# Mutational analysis of a nanobody designed against TRAP

The target was the signal transduction protein TRAP from Bacillales.

Target sequence: MIKAVNTIRIKKGTADEIAEKFNKAKSVHTFDGFVLMEVLIKENTEEFDEIQVCTTWEDHASFEAWRESRATRKAHEAQNNPKDDKAESPILGTELTTYEVHVQHHPAG

Starting nanobody, numbered sequentially along the chain: QVQLQESGGGLVQAGGSLRLSCAASGSIISNNFFGWYRQAPGKQREFVAISEDKIAYYAGSVKGRFTISRDNAKNTVYLQMNSLEPEDTAVYYCNVDIFFFEYWGQGTQVTVSA

Modelled complex:
């Protein structure tokens, strides 16, 4: 079981607005091997806001299959719907980290 | 703030090669979708190539001739263009797609003469 964590640094004051955009599930929950998705807003930040988009998968193969499907869909959209120039966004940087989920505990019965 | 800067454009004869570069400010190249698009005069901007990690997709008109690649340590994405044709003449733009936000460079002109 693996957890993929995409850490997103954004301009101060924008975290709630950006995190809310994830409120609509983007079909990731329908993929084989999907376990959980969480969007976290970091508390007590000073210079930047921070969001973590976390997905948990049964194995690396399931995660990679989802990434390939997303890449294919993105390329198809780009071919059929040329993108317009867009206004400045609040994102300052991103980092993806993957973790092996070694231990989990759930509520008792 | 994320900024993208293209370079490597220019004038080349048909059959020639060029390598475009797109340098990003900040560590955003790894694990995000990066793409190249082009816009010829009087046409809409069209897809050329897109990549995430080790996966790459190409428009049919350039497949086998163009190769997208990246150097994560330099925060730079490349487009190697071989066997260039006059129809490849356009302003080439790099793009990065981070969730709901898109970043575009200013463009670099590629002109392929007969």
């Amino acid at each position: 079981m693996i957890k993929a964590v995409n850490t997103i640094r954004i301009k101060k004051g924008t975290a709630d607005e950006i995190a809310e955009k994830f409120n609509k599930a983007k079909s990731v929950h329908t993929f084989d091997g999907f376990v959980l998705m969480e969007v976290l807003i970091k508390e007590n930040t000073e210079e930047f806001d921070e969001i973590q988009v976390c997905t948990t998968w049964e194995d690396h193969a399931s995660f990679e299959a989802w990434r390939e499907s997303r890449a294919t869909r993105k390329a198809h959209e780009a071919q059929n719907n040329p993108k317009d120039d867009k206004a400045e966004s609040p994102i300052l940087g991103t980092e993806l980290t993957t973790y092996e989920v070694h231990v989990q505990h759930h509520p008792a019965g | 703030q994320v900024q993208l800067q293209e370079s490597g454009g220019g004038l080349v004869q048909a059959g020639g090669s060029l390598r475009l570069s797109c340098a990003a400010s900040g560590s955003i190249i790894s694990n995000n979708f990066f793409g190249w698009y082009r816009q010829a005069p009087g046409k809409q901007r069209e897809f050329v190539a897109i990549s995430e990690d080790k996966i790459a997709y190409y428009a049919g008109s350039v497949k086998g001739r163009f190769t997208i690649s990246r150097d994560n340590a330099k925060n730079t994405v490349y487009l190697q263009m071989n066997s260039l044709e006059p129809e490849d003449t356009a302003v080439y733009y790099c793009n990065v797609d981070i969730f709901f936000f898109e970043y575009w460079g200013q463009g670099t002109q590629v002109t392929v003469s007969a």

All structures and binding outcomes reported here were computed, and none was measured experimentally.

## Trial 1: p.Tyr57Lys

With p.Tyr57Lys, the binder was predicted to rank above the template, the best design so far, which here was the starting nanobody. Tyr57 in CDR2 had rested against the target's helical Ala71 and Ala75 and hydrogen-bonded to Thr72. Lysine exchanged these contacts for a salt bridge with the target's Glu68, and the charge pairing apparently outweighed the lost packing. The mutant became the template.

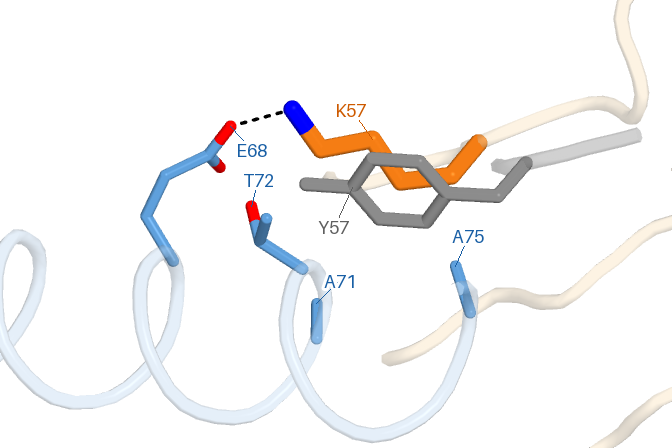
The p.Tyr57Lys site, with the old side chain in gray, the new one in orange, and target Glu68, Ala71, Thr72 and Ala75 in blue. Each close-up shows one of several predicted models, with close polar atoms joined by dashes; the description keeps to bonds found in a majority of the models.

## Trial 2: p.Phe99Trp

With p.Phe99Trp, the binder was expected to bind much as before. Phe99 in CDR3 lay against a largely hydrophobic patch formed by the target's Asn6, Ile8, Phe22 and Val53. Tryptophan touched the same residues, so the larger ring seemed to fit without adding anything. The template was retained.

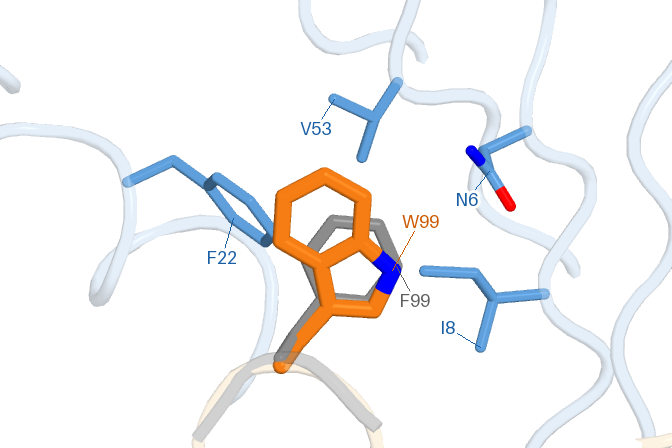
Mutation p.Phe99Trp with target Asn6, Ile8, Phe22 and Val53.

## Trial 3: p.Phe99Tyr

Carrying p.Phe99Tyr, the binder was probably no different in predicted strength from the template. Tyrosine preserved the ring's contacts and added a hydrogen bond to the target's Asn6, which may only have repaid the cost of removing water from the hydroxyl. Phenylalanine stayed.

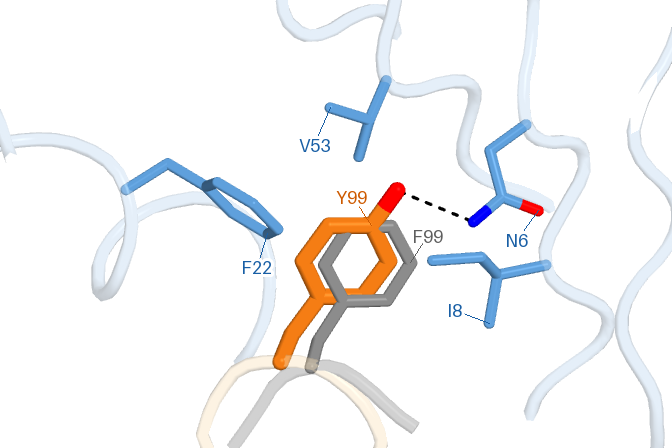
Mutation p.Phe99Tyr with target Asn6, Ile8, Phe22 and Val53.

## Trial 4: p.Glu52Trp

With p.Glu52Trp, the binder ranked far above the template in the predictions. Glu52 in CDR2 had formed salt bridges with the target's Arg67 and Arg70, whereas tryptophan lay along the helix over Arg67, Glu68 and Ala71. The binder's Phe33 and Ile50 gained contacts with the same helix, and its Lys57 hydrogen-bonded to the target's Thr72. Broad packing was plausibly worth more here than exposed ion pairs. The mutation was carried forward.

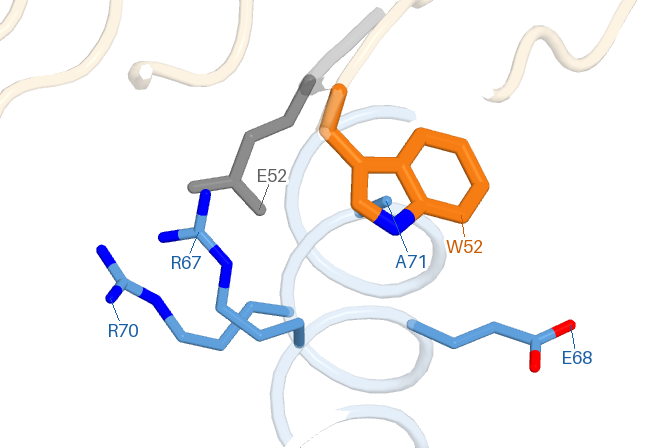
Mutation p.Glu52Trp with target Arg67, Glu68, Arg70 and Ala71.

## Trial 5: p.Asn31Arg

With p.Asn31Arg, the modelled binder held the target about as avidly as before. Like the asparagine it replaced in CDR1, arginine touched the target's Leu96 and hydrogen-bonded through its backbone to Arg67. It also brought a positive charge close to that arginine, a repulsion perhaps offset by gains elsewhere, such as a salt bridge from binder Asp97 to target Arg70. The template was unchanged.

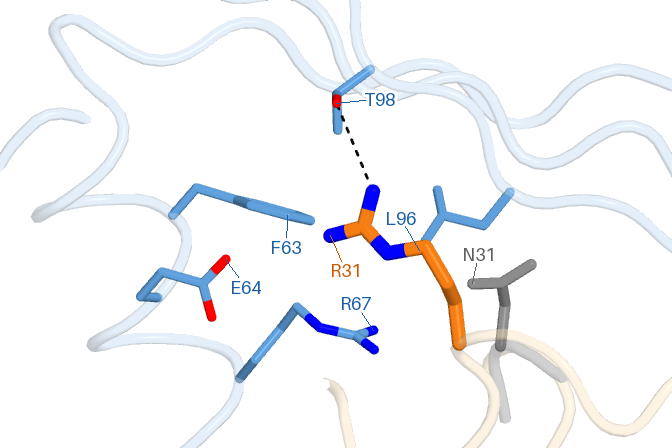
Mutation p.Asn31Arg with target Phe63, Glu64, Arg67 and Leu96.

## Trial 6: p.Ile50Glu

Carrying p.Ile50Glu, the binder was predicted to be far weaker than the template. Ile50 in CDR2 had sat against the target's Ala71 and Lys74, which glutamate only grazed. The binder shifted, and its Phe33 lost the same partners. A carboxylate was probably ill suited to this nonpolar contact, even with a lysine nearby. Isoleucine was kept.

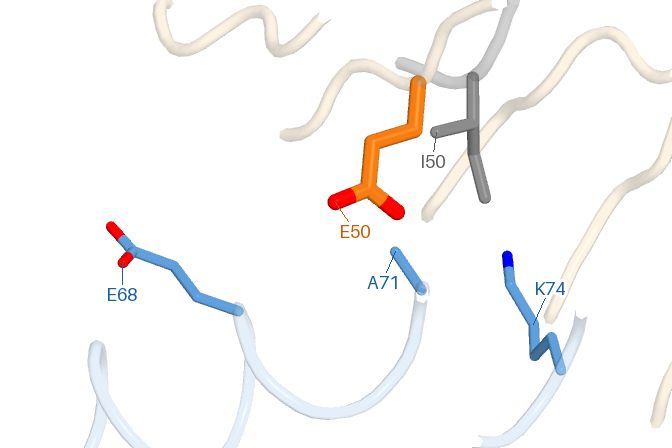
Mutation p.Ile50Glu with target Glu68, Ala71 and Lys74.

## Trial 7: p.Asp97Glu

With p.Asp97Glu, the binder fell below the template in the computed ranking. Asp97 in CDR3 had lain against the target's Lys74, and glutamate formed a salt bridge with it. However, the binder's Phe33, Ile50 and Trp52 each lost a helix contact, although Trp52 found others. The longer side chain may have gained its ion pair at the expense of the surrounding fit, and it was not adopted.

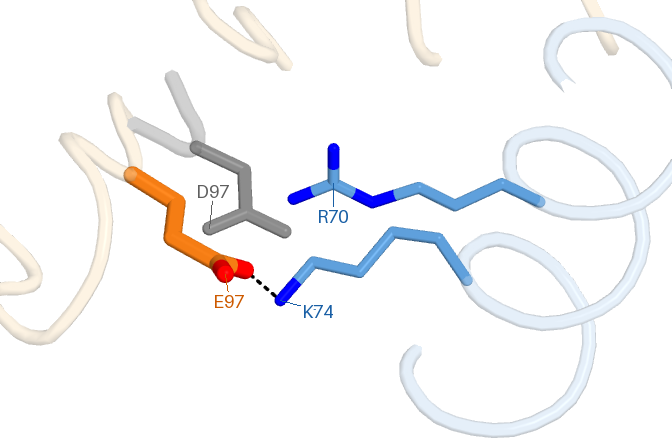
Mutation p.Asp97Glu with target Arg70 and Lys74.

## Trial 8: p.Trp52His

With p.Trp52His, the binder was expected to bind far less avidly. Histidine kept contact with the target's Arg67 but did not reach Glu68 or Ala71, and the contacts that binder Phe33, Ile50 and Lys57 had gained alongside tryptophan disappeared. Together with the glutamate result, this suggested that the position needed a large, mostly nonpolar surface. Tryptophan remained.

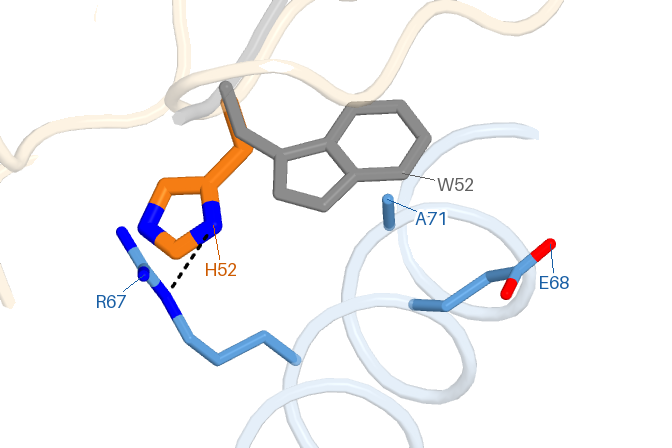
Mutation p.Trp52His with target Arg67, Glu68 and Ala71.

## Trial 9: p.Ser27Ile

Carrying p.Ser27Ile, the binder was probably weaker than the template, according to the model. Ser27 in CDR1 had made a backbone-to-backbone hydrogen bond with Thr94 in a target strand. Isoleucine scarcely reached that residue, and the binder settled differently on the target. The bulkier side chain may have kept the main chains apart. The mutation was discarded.

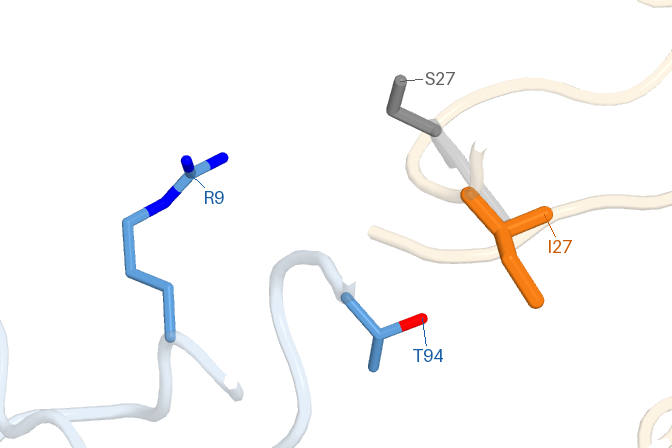
Mutation p.Ser27Ile with target Arg9 and Thr94.

## Trial 10: p.Asn95Asp

With p.Asn95Asp, the binder was predicted to rank below the template. Asn95, at the base of CDR3, had hydrogen-bonded to the target's Lys74. Aspartate might have paired with that lysine, yet it made no lasting target contact. A charge close to the binder's own Asp97 was possibly harder to accommodate than a neutral amide. The template stood.

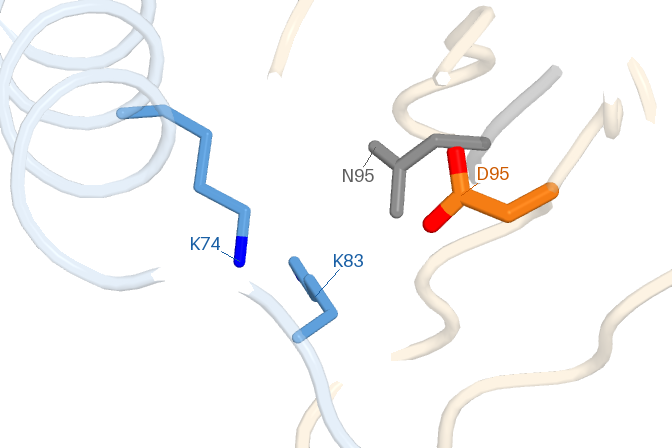
Mutation p.Asn95Asp with target Lys74 and Lys83.

## Trial 11: p.Phe100Gly

With p.Phe100Gly, the modelled binder bound far less avidly. Phe100 in CDR3 had covered the target's helical Lys21 and Phe22, while glycine made no persistent contact. Packing around the binder's Trp52 also rearranged. Removing the ring presumably cost hydrophobic burial and may have loosened the loop. Phenylalanine was retained.

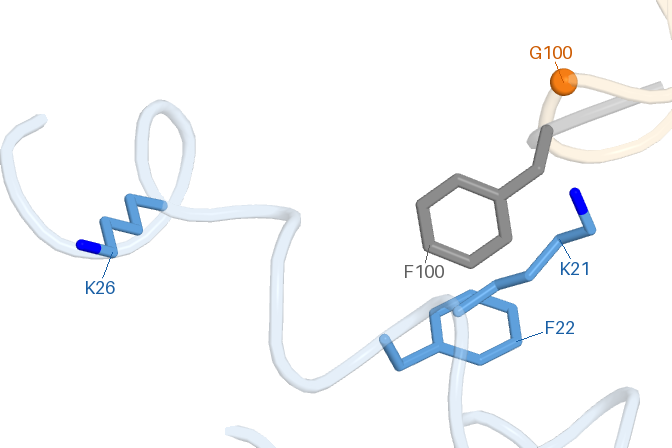
Mutation p.Phe100Gly with target Lys21, Phe22 and Lys26.

## Trial 12: p.Ser27Tyr

Carrying p.Ser27Tyr, the binder was computed to be weaker than the template. Tyrosine leaned on the target's Leu92 and Gly93 but, like isoleucine, forfeited the main-chain hydrogen bond to Thr94. Both results suggested that a small residue let CDR1 approach this strand, and that added packing was a poor substitute. Serine stayed.

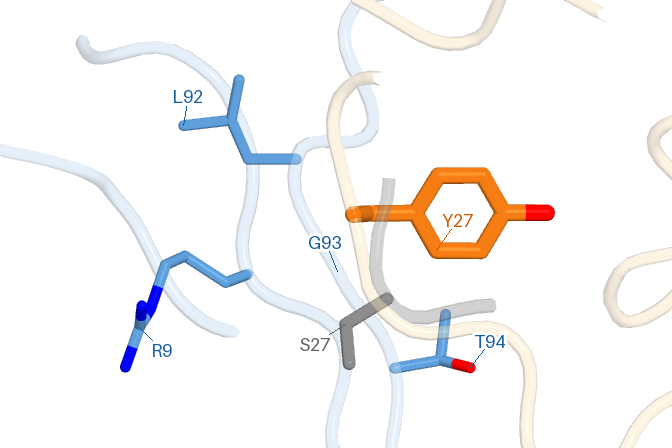
Mutation p.Ser27Tyr with target Leu92, Gly93 and Thr94.

## Trial 13: p.Asn31Gly

With p.Asn31Gly, the binder rose far above the template in the predicted ranking. Glycine kept the backbone hydrogen bond to the target's Arg67 and gave up the contact with Leu96. The binder's neighboring Ser30 now engaged the target strand, hydrogen-bonding to Thr94 and the Leu96 backbone and touching Glu95. Glycine probably allowed a closer approach than asparagine or arginine, through its small size or backbone freedom. The gain came despite losses elsewhere, including the bond from binder Asn95 to target Lys74. This mutant became the template.

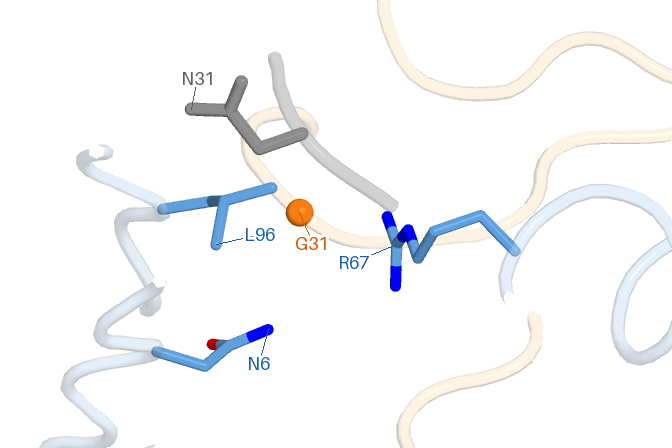
Mutation p.Asn31Gly with target Asn6, Arg67 and Leu96.

## Trial 14: p.Ile98Phe

With p.Ile98Phe, the binder was expected to bind far less avidly. Ile98 in CDR3 had contacted Ile91 in a target loop, whereas phenylalanine lay against the strand residues Ile8 and Thr94. Hydrogen bonds from binder Phe99 to target Lys74 and from binder Glu102 to target Lys83 were lost, suggesting that the ring disturbed the seating of CDR3. The mutation was dropped.

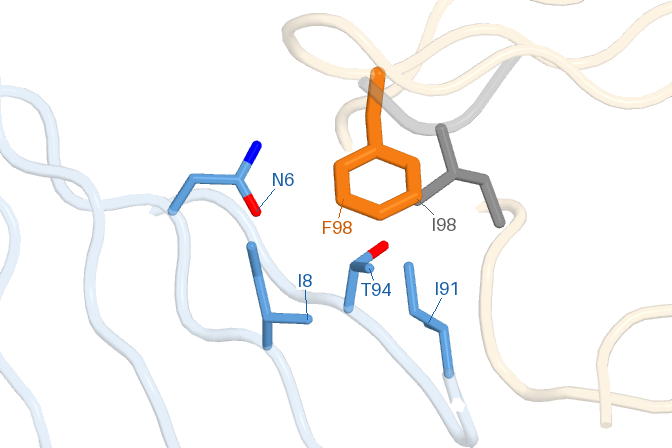
Mutation p.Ile98Phe with target Ile8, Ile91 and Thr94.

## Trial 15: p.Asp97Tyr

Carrying p.Asp97Tyr, the binder was predicted to be much weaker than the template. In this template, Asp97 formed a salt bridge with the target's Lys74. Tyrosine still touched the lysine but could not pair with its charge. The binder moved, and its Ser27 and Ser30 lost their bonds to the target's Thr94, so added bulk may have mattered as well as lost charge. Aspartate was kept.

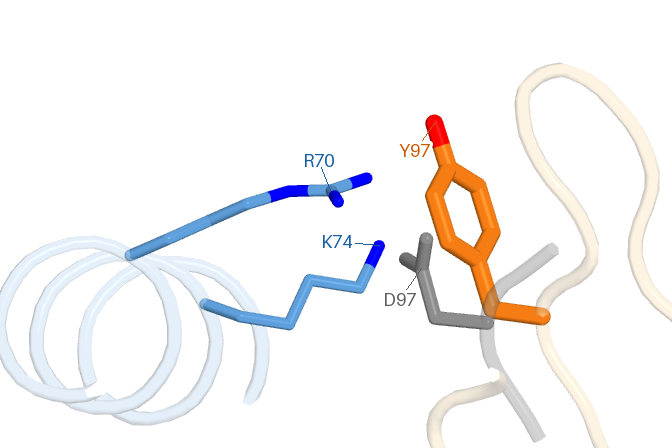
Mutation p.Asp97Tyr with target Arg70 and Lys74.

## Trial 16: p.Glu102Asp

With p.Glu102Asp, the binder ranked below the template in the predictions. Glu102 in CDR3 had held a target loop, reaching the Lys83 backbone and bonding to Asp85 through its own main chain. Aspartate let go of this loop and formed a salt bridge with the target's Lys74 instead. The shorter side chain probably could not span the same distance, and the template was left unchanged.

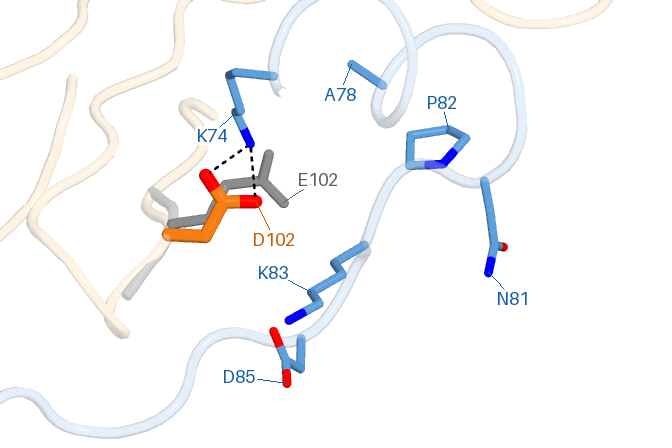
Mutation p.Glu102Asp with target Lys74, Lys83 and Asp85.

## Trial 17: p.Asp97Glu

With p.Asp97Glu, now made on the Gly31 template, the modelled binder bound far less avidly. Glutamate kept the salt bridge to the target's Lys74 and added another to Arg70, but the binder's Ser30 lost its hold on target Thr94, Glu95 and Leu96. Every larger residue tried at this position had thus disrupted contacts elsewhere, suggesting that the shortness of aspartate mattered. The mutation was not kept.

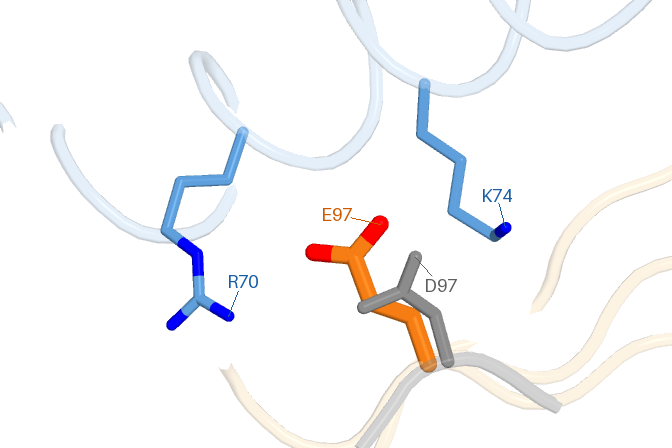
Mutation p.Asp97Glu with target Arg70 and Lys74.

## Trial 18: p.Phe99Ala

Carrying p.Phe99Ala, the binder was expected to be weaker than the template. Alanine reached only the target's Val53, losing Asn6, Ile8, Phe22 and the backbone bond to Lys74, and the binder's Ser30 again left the strand. Since tryptophan and tyrosine had been tolerated, the patch seemed to need a large side chain to fill it, without favoring a particular ring. The template was retained.

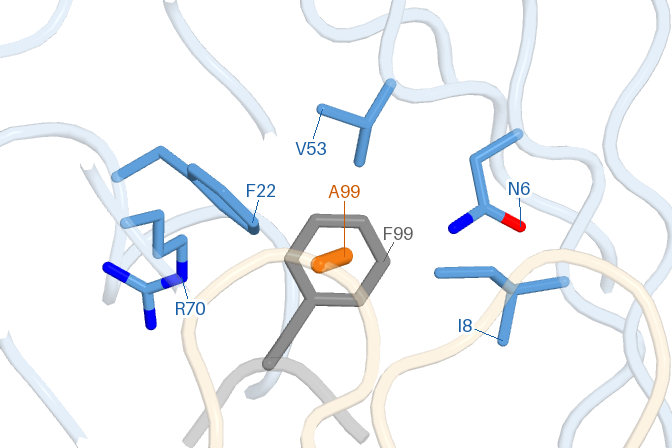
Mutation p.Phe99Ala with target Asn6, Ile8, Phe22 and Val53.

## The final design

The best design carried p.Asn31Gly + p.Glu52Trp + p.Tyr57Lys. It was predicted to bind far better than the starting nanobody, and its interface was modelled with confidence.

Final sequence: QVQLQESGGGLVQAGGSLRLSCAASGSIISGNFFGWYRQAPGKQREFVAISWDKIAKYAGSVKGRFTISRDNAKNTVYLQMNSLEPEDTAVYYCNVDIFFFEYWGQGTQVTVSA

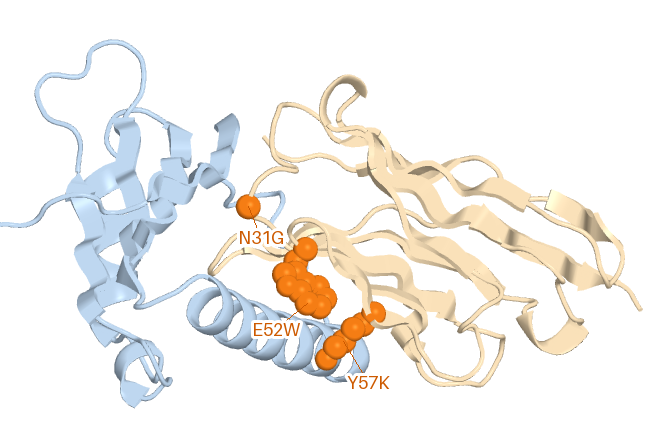
The final complex, with the target in pale blue, the binder in pale orange and the side chains that differ from the start as orange spheres.

## What the predictions favored against TRAP

Along the target helix bearing Arg67, Glu68, Ala71 and Lys74, the predictions favored nonpolar packing with charges placed around it. The preferred binder residues were a broad tryptophan at position 52, a hydrophobic isoleucine at 50, a lysine at 57 to pair with target Glu68, and a short aspartate at 97 facing target Lys74. Neutral asparagine was preferred to aspartate at 95.

At the target strand from Thr94 to Leu96, they favored small CDR1 residues, serine at 27 and glycine at 31, which appeared to permit backbone hydrogen bonding. In CDR3, they favored an aromatic ring at 99 against target Ile8, Phe22 and Val53, phenylalanine at 100 over target Lys21 and Phe22, isoleucine at 98 beside target Ile91, and glutamate at 102 to reach the target's Lys83 loop.

The changes to avoid were added bulk at binder positions 27, 97 and 98, a negative charge at 50 or 95, and smaller side chains at 52, 99, 100 and 102. A new salt bridge was no guarantee of better predicted binding, particularly when it came at the cost of close packing or backbone hydrogen bonds.